The target was a tautomerase family protein from Rhizobium, and the sequence used may represent one domain of it.

Target sequence: MPLYNIMTRANSLSSETKAALAAELTAFHSRFADVPTKWVHIVFLDYAADSGFSNGSPSPTVTLTLLIRSGRSAEYKRQLLAKIWELLQAATNAPDEEIVISLQEGDASNAMEMGKILPDVAAR

The site lay on the target's helices, in the stretches from Glu16 to Arg31 and from Lys83 to Ala91. It combined small alanines and larger hydrophobic residues (Leu21, Phe28, Leu87) with charged side chains such as Glu24, Arg31 and Glu86. The binder was a 94-residue minibinder that faced this surface with the end of helix 3, the following loop and helix 4.

Starting binder sequence: HELSAEEAAEVLIARLEELLTSPEGEEAVRRLKEAIEAGDVAAVREYAAQVIEELHKAPPTSDSLRIAFFLRVFLRSGSTSQEAVNEMLRKAVQ

All structures and binding outcomes here were computed predictions, and none was measured. Each design added mutations to the running best, initially the starting binder, and was compared with it.

## Design 1: L65Q and R76Q

L65Q and R76Q, both in helix 4, were together predicted to weaken binding greatly. The binder's Leu65 had nestled against the target's Phe28, Lys83 and Leu87, whereas glutamine reached only Leu87. At position 76, contact shifted from the target's Ala19 and Ala20 to Glu16 and Ala19. The binder's Ser62 also stopped resting against the target's Glu86.

Placing a polar amide in a hydrophobic patch was a plausible cause, although neither mutation was tested alone. Both were discarded.

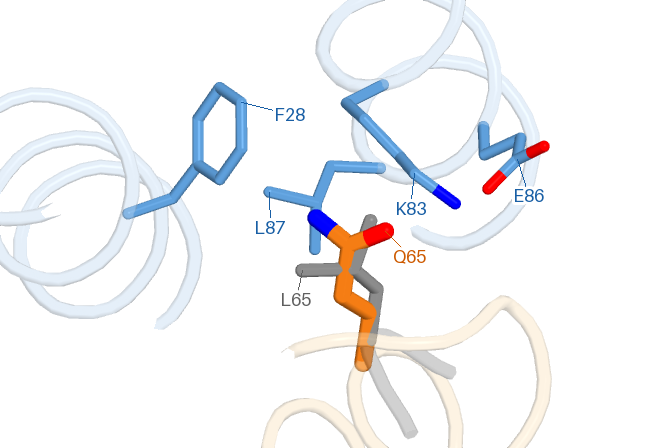
L65Q is shown near the target's Phe28, Lys83, Glu86 and Leu87, with the old side chain gray, the new one orange and target residues blue. Each close-up shows one of several predicted models, with close polar atoms joined by dashes; the text follows the consensus of the predictions, so the two can differ.

## Design 2: A58Q

A58Q, in the loop after helix 3, was predicted to be neutral. Alanine and glutamine both hydrogen-bonded to the target's Arg31 through their backbone. Such a bond needs no particular side chain, which probably explained the tolerance. The running best kept Ala58.

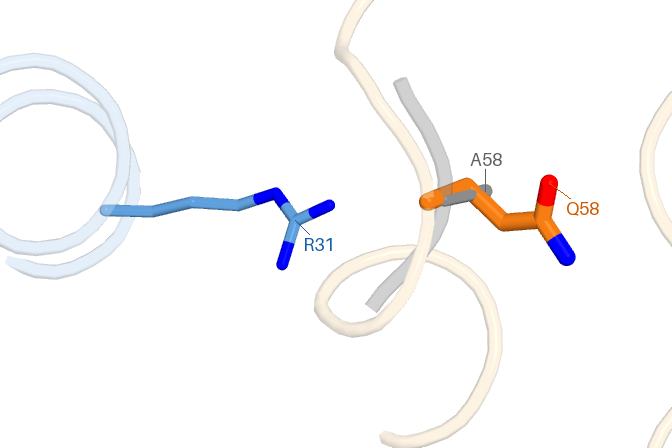
A58Q is shown beside the target's Arg31.

## Design 3: K57Q and R66E

The pairing of K57Q in helix 3 with R66E in helix 4 came out far behind in the prediction. The binder's Lys57 had made a backbone hydrogen bond to the target's Arg31, and Arg66 had only grazed the target's Ala90. The variant could not be placed reliably on the target, so its contacts were unknown.

The pair removed two positive charges and added a negative one, which may have been unfavorable opposite a site containing glutamates. The old contacts alone did not explain so large a loss, and neither mutation was kept.

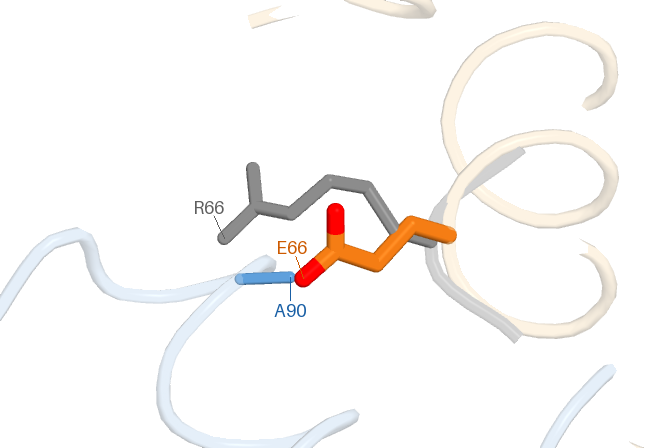
R66E is shown with the target's Ala90.

## Design 4: F69Y

F69Y, in helix 4, was expected to reduce affinity sharply. The binder's Phe69 had sat among the target's Ala20, Leu21, Ala90 and Ala91, bridging both stretches of the site. With tyrosine, no dependable binding arrangement emerged.

Tyrosine differs only by a hydroxyl group, but that group needs room and a hydrogen-bonding partner. This nonpolar pocket probably offered neither. The mutation was rejected.

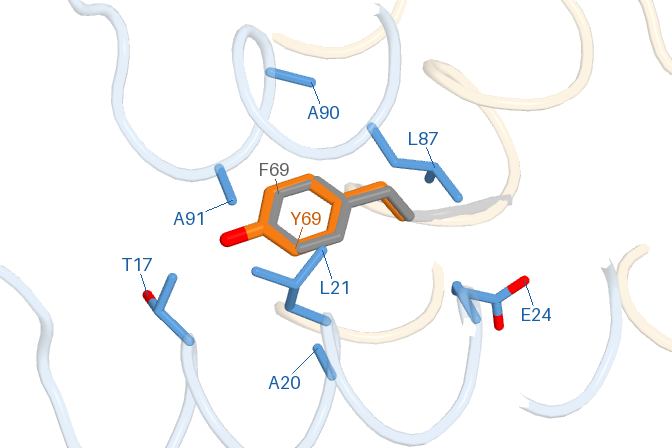
F69Y, laid onto the earlier design's pose, is shown among target residues including Ala20, Leu21, Ala90 and Ala91.

## Design 5: H56K and T61Q

Combining H56K in helix 3 with T61Q in the loop was predicted to be strongly deleterious. The binder's His56 had hydrogen-bonded to the target's Glu24, leaned against Ala27 and made a backbone hydrogen bond to Arg31. Thr61 had merely brushed the target's Lys83. The variant's position on the target was uncertain.

Lysine could in principle pair with glutamate, but it is flexible and would have brought positive charge near the target's Arg31. Losing the compact histidine ring was the likelier cause, though T61Q could not be excluded. Both were dropped.

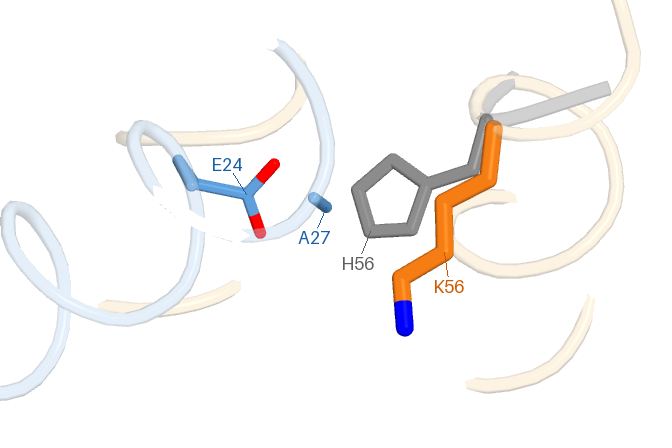
H56K, laid onto the earlier design's pose, is shown with the target's Glu24 and Ala27.

## Design 6: A68M

A68M, in helix 4, was predicted to weaken binding severely. The binder's Ala68 had made only marginal contact with the target's Glu24, and the methionine variant yielded no trustworthy model of the complex.

A residue with little contact can still matter by being small. Methionine may have crowded the target's Glu24 or disturbed the binder's own helices. Ala68 was retained.

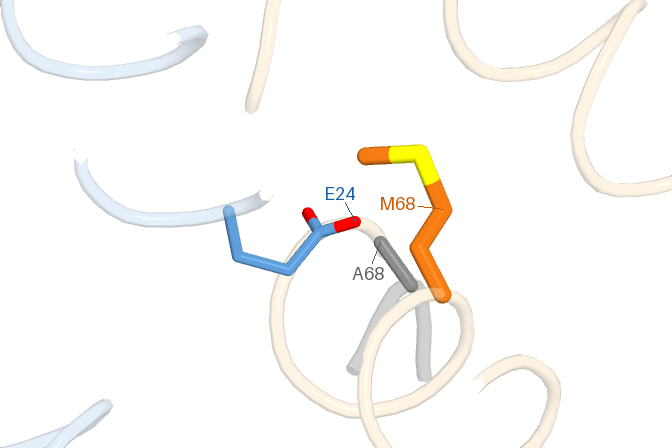
A68M is shown next to the target's Glu24.

## Design 7: P59Y and F70W

P59Y in the loop and F70W in helix 4 left predicted binding about the same. The binder's Pro59 had grazed the target's Arg31, and tyrosine instead grazed Gln79. Phe70 had rested on the target's Ala90, which tryptophan scarcely reached. The binder's Arg76 also lost contact with the target's Ala20.

Both positions seemed peripheral, where larger rings could be accommodated without adding useful contact. Neither mutation was carried forward.

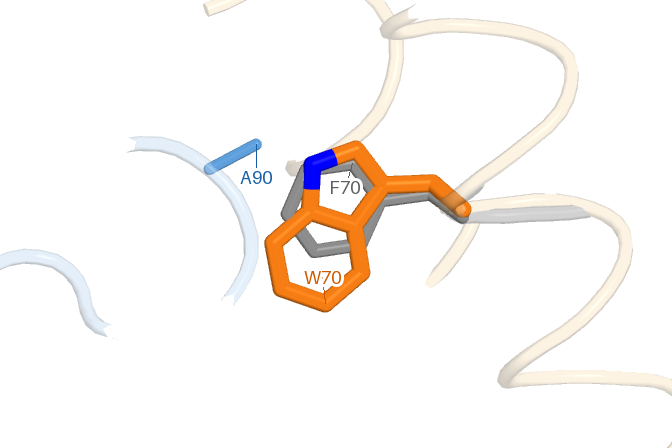
F70W is shown near the target's Ala90.

## Design 8: F70H and Q94R

F70H in helix 4, together with Q94R at the binder's C-terminus, was predicted to be beneficial. Histidine touched the target's Ala90 more lightly than phenylalanine had. Gln94 had made no consistent contact, and arginine only skimmed the target's Asn93.

These contacts did not explain the gain. A more polar ring might have suited the edge of the interface, but credit could not be assigned to either mutation. This design became the running best.

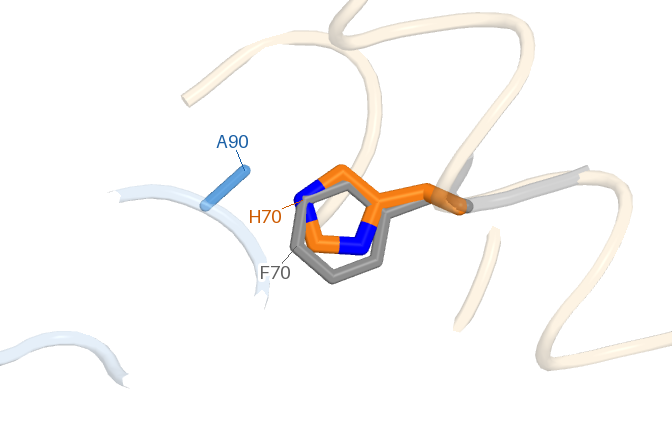
F70H is shown near the target's Ala90.

## Design 9: H56F and L65M

With H56F in helix 3 and L65M in helix 4, the design fell far behind in the prediction. The binder's His56 had supplied a hydrogen bond to the target's Glu24, while Leu65 had lain against the target's Phe28, Lys83 and Leu87. No reliable pose was found for the variant.

Phenylalanine kept a ring but could not donate that bond, and methionine remained hydrophobic but lacked leucine's branched shape. Either difference could have mattered, and both mutations were discarded.

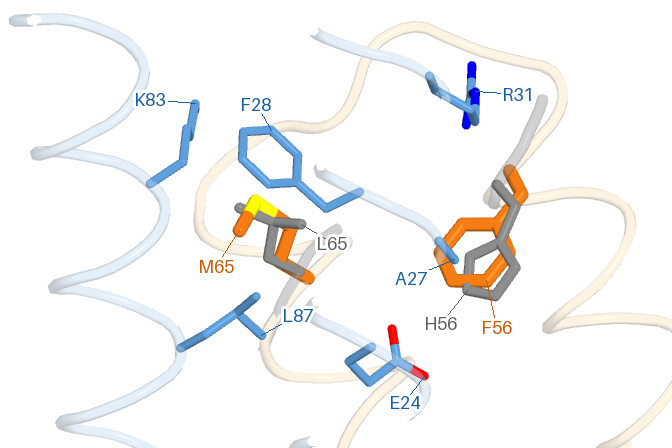
L65M and H56F are shown with the target's Glu24, Ala27, Phe28, Arg31, Lys83 and Leu87.

## Design 10: R76L

R76L, in helix 4, was expected to enhance affinity. In the running best, the binder's Arg76 had touched the target's Glu16 and Ala19 without forming a salt bridge. Leucine kept those contacts and added the target's Ala20.

Neighboring alanines present a shallow nonpolar surface, which a compact hydrophobic side chain probably covered better than a long charged one. Leu76 joined the running best.

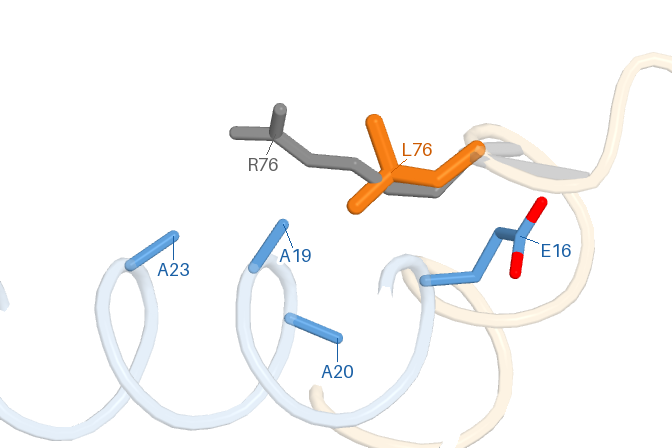
R76L is shown against the target's Glu16, Ala19, Ala20 and Ala23.

## Design 11: P60D and F69L

P60D in the loop and F69L in helix 4 were jointly predicted to strengthen binding. Like proline, the binder's Asp60 lay against the target's Phe28, but it added a salt bridge to Arg31 and a backbone hydrogen bond with Lys83. Leu69 preserved phenylalanine's contacts with the target's Ala20, Leu21, Ala90 and Ala91.

The surroundings also adjusted. The binder's His56 moved its packing from the target's Ala27 to Arg31, and His70 gained a hydrogen bond to the backbone of the target's Ala90. The binder's Lys57 lost its backbone bond to the target's Arg31, and Leu65 lost contact with the target's Phe28.

The new charge pair was an attractive explanation, but leucine may also have fitted the pocket more comfortably. Both mutations entered the running best.

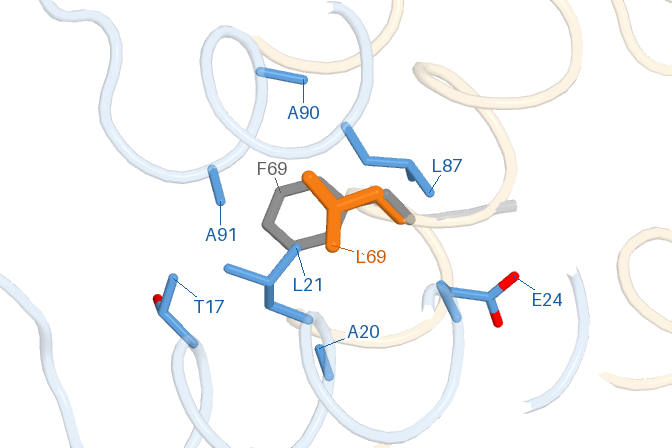
F69L is shown among target residues including Ala20, Leu21, Leu87, Ala90 and Ala91.

## Design 12: H56V and S62R

H56V in helix 3, paired with S62R in helix 4, came out behind in the prediction. Valine lost histidine's hydrogen bond to the target's Glu24 and hardly reached Arg31. Arg62 still lay against the target's Glu86, replacing serine's hydrogen bond with a salt bridge. Contact with the target's Glu24 was gained by the binder's Leu69 and lost by its Arg72, as far as packing was concerned.

The new salt bridge may have been too little to offset the loss of histidine, though the effects were not separated. The running best was unchanged.

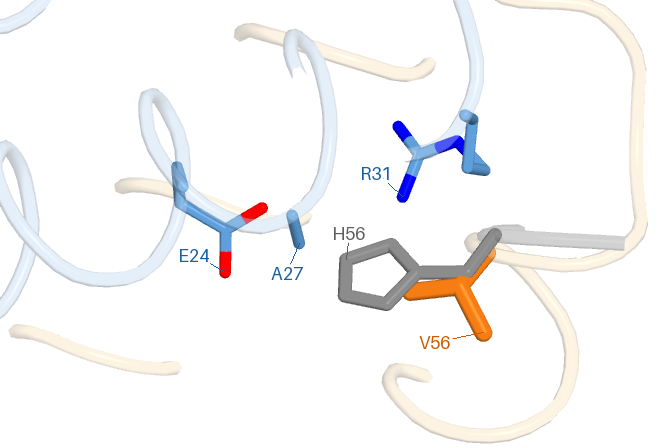
H56V is shown with the target's Glu24, Ala27 and Arg31.

## Design 13: D60Q and L76R

D60Q in the loop and L76R in helix 4 were predicted to be deleterious in combination. The binder's Gln60 stayed against the target's Phe28 but lost the salt bridge to Arg31 and the backbone bond with Lys83. Arg76 touched the target's Glu16 and Ala19 but gave up Ala20.

The binder's Lys57 and Ala58 regained backbone bonds to the target's Arg31, and Leu69 reached the target's Glu24. However, the binder's His56 no longer leaned on the target's Arg31, and Ser62 lost its hydrogen bond to the target's Glu86.

Since L76R reversed a favorable mutation, the decline could not establish the value of Asp60 by itself. Neither change was adopted.

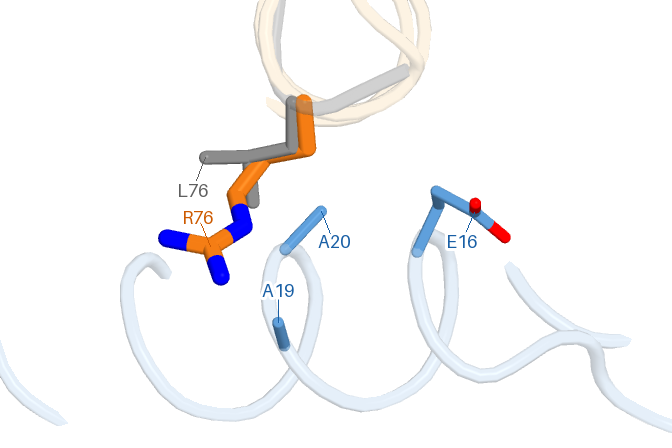
L76R is shown with the target's Glu16, Ala19 and Ala20.

## Design 14: R72M

R72M, in helix 4, was expected to reduce affinity greatly. The binder's Arg72 had stretched across the target's Ala20, Ala23 and Glu24 and formed a salt bridge with Glu24. The methionine variant had no well-defined placement.

Methionine can mimic arginine's nonpolar stem but not its charged tip, so the result suggested that the salt bridge was important. Arg72 stayed.

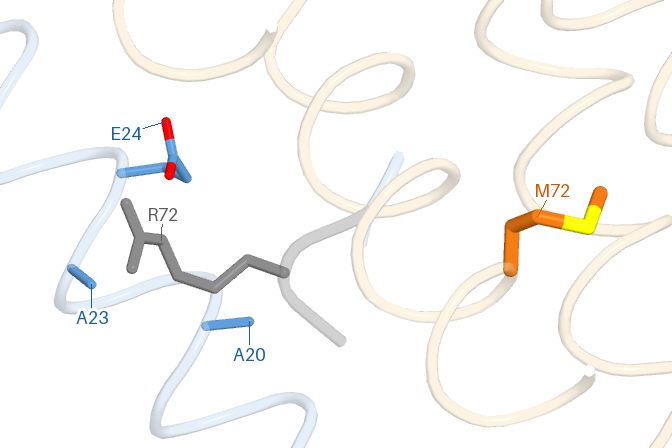
R72M, laid onto the earlier design's pose, is shown with the target's Ala20, Ala23 and Glu24.

## Design 15: L65R and A68Y

L65R and A68Y, both in helix 4, were predicted to be highly deleterious. The binder's Leu65 had contacted the target's Lys83 and Leu87, and Ala68 had sat just within reach of the target's Glu24. The resulting complex could not be modelled with confidence.

Arginine would have put positive charge into a hydrophobic contact beside a lysine, while tyrosine added bulk where methionine had already fared poorly. Either might have been enough, and both were rejected.

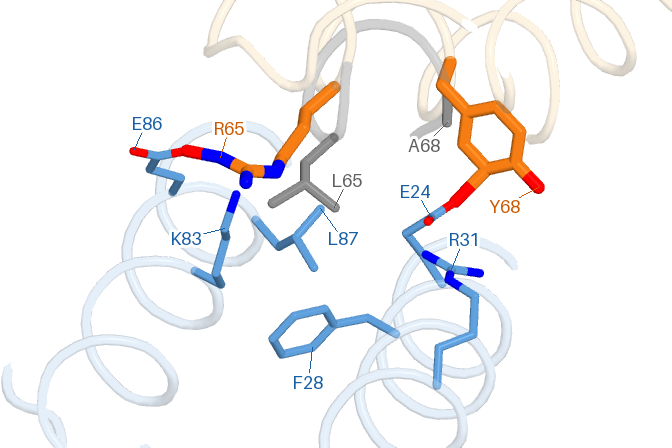
L65R and A68Y are shown with target residues including Glu24, Phe28, Lys83 and Leu87.

## Design 16: R66K and R72V

The helix 4 mutations R66K and R72V were predicted to weaken binding markedly. In the running best, the binder's Arg66 hydrogen-bonded to the target's Gln89 and lay against Ala90, while Arg72 formed its salt bridge with the target's Glu24. The variant's binding mode was unresolved.

Valine lacked both the reach and the charge of Arg72, which could have accounted for the loss. Whether lysine could replace Arg66 remained open. Neither was kept.

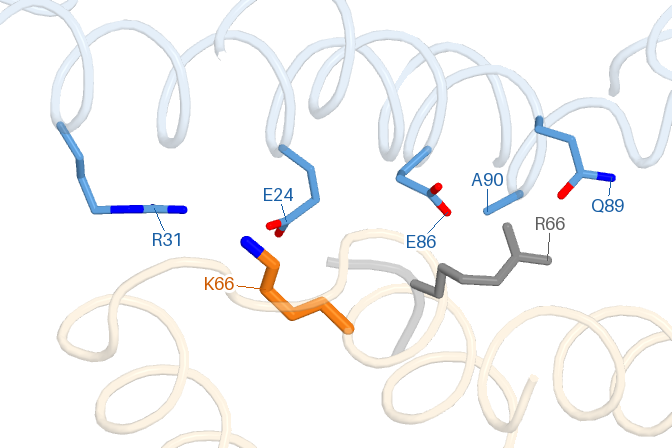
R66K, laid onto the earlier design's pose, is shown with target residues including Glu86, Gln89 and Ala90.

## Design 17: H56D and R66L

H56D in helix 3 and R66L in helix 4 came out far behind in the prediction. The binder's Asp56 formed a salt bridge with the target's Arg31, but it placed negative charge close to Glu24, where histidine had made a hydrogen bond. Leu66 kept contact with the target's Ala90 but could not bond to Gln89.

The binder's Leu65 regained the target's Phe28. However, Asp60 lost its backbone bond with the target's Lys83, Ser62 its packing against the target's Glu86, and His70 its bond to the target's Ala90. Charge repulsion and lost hydrogen bonds probably outweighed the new salt bridge, and both mutations were discarded.

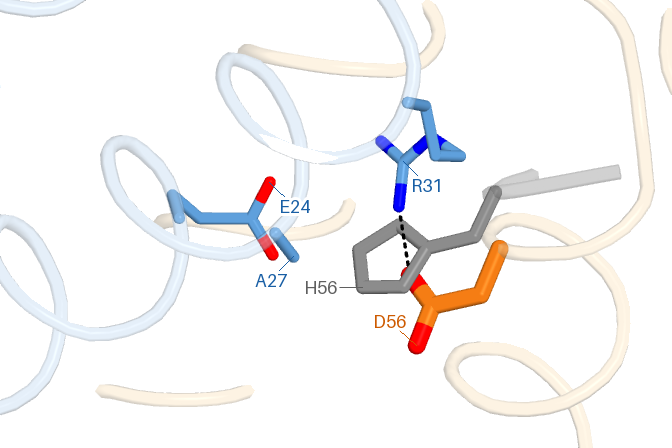
H56D is shown with the target's Glu24, Ala27 and Arg31.

## The final design and its lessons

The best design overall was design 11, which carried P60D, F69L, F70H, R76L and Q94R. It was predicted to bind far better than the starting binder, and its interface was modelled with confidence.

Final binder sequence: HELSAEEAAEVLIARLEELLTSPEGEEAVRRLKEAIEAGDVAAVREYAAQVIEELHKAPDTSDSLRIALHLRVFLLSGSTSQEAVNEMLRKAVR

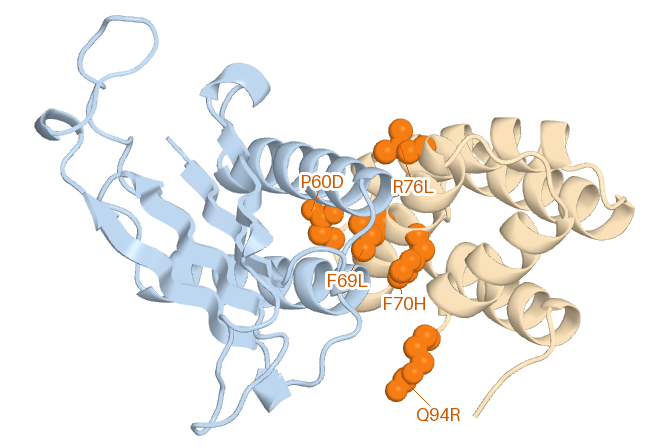
The whole final complex is shown with the target pale blue, the binder pale orange and the side chains that differ from the start as orange spheres.

The predictions favored a line of nonpolar side chains along binder helix 4. Leu65 met the target's Lys83 and Leu87, Leu69 filled the pocket formed by the target's Ala20, Leu21, Ala90 and Ala91, and Val73 and Leu76 covered the surface around the target's Ala20. Leucine at 76 was the only gain traced to a single mutation.

Around this core, the predictions favored matched polar partners. The target's Glu24 was best served by the binder's Arg72 and His56, and the target's Arg31 paired with the binder's Asp60. The binder's Ser62, Arg66 and His70 added hydrogen bonds to the target's Glu86, Gln89 and Ala90 backbone, respectively. Binder positions 58, 59 and 70 appeared more tolerant.

The clearest changes to avoid, each predicted to be costly alone, were a hydroxyl-bearing ring at binder position 69, added bulk at 68 and loss of the positive charge at 72. Every design that replaced His56, Leu65 or Arg66 also fell behind, though always with a second mutation present. The predictions therefore favored keeping those residues, keeping the core nonpolar, and avoiding acidic side chains beside the target's Glu24.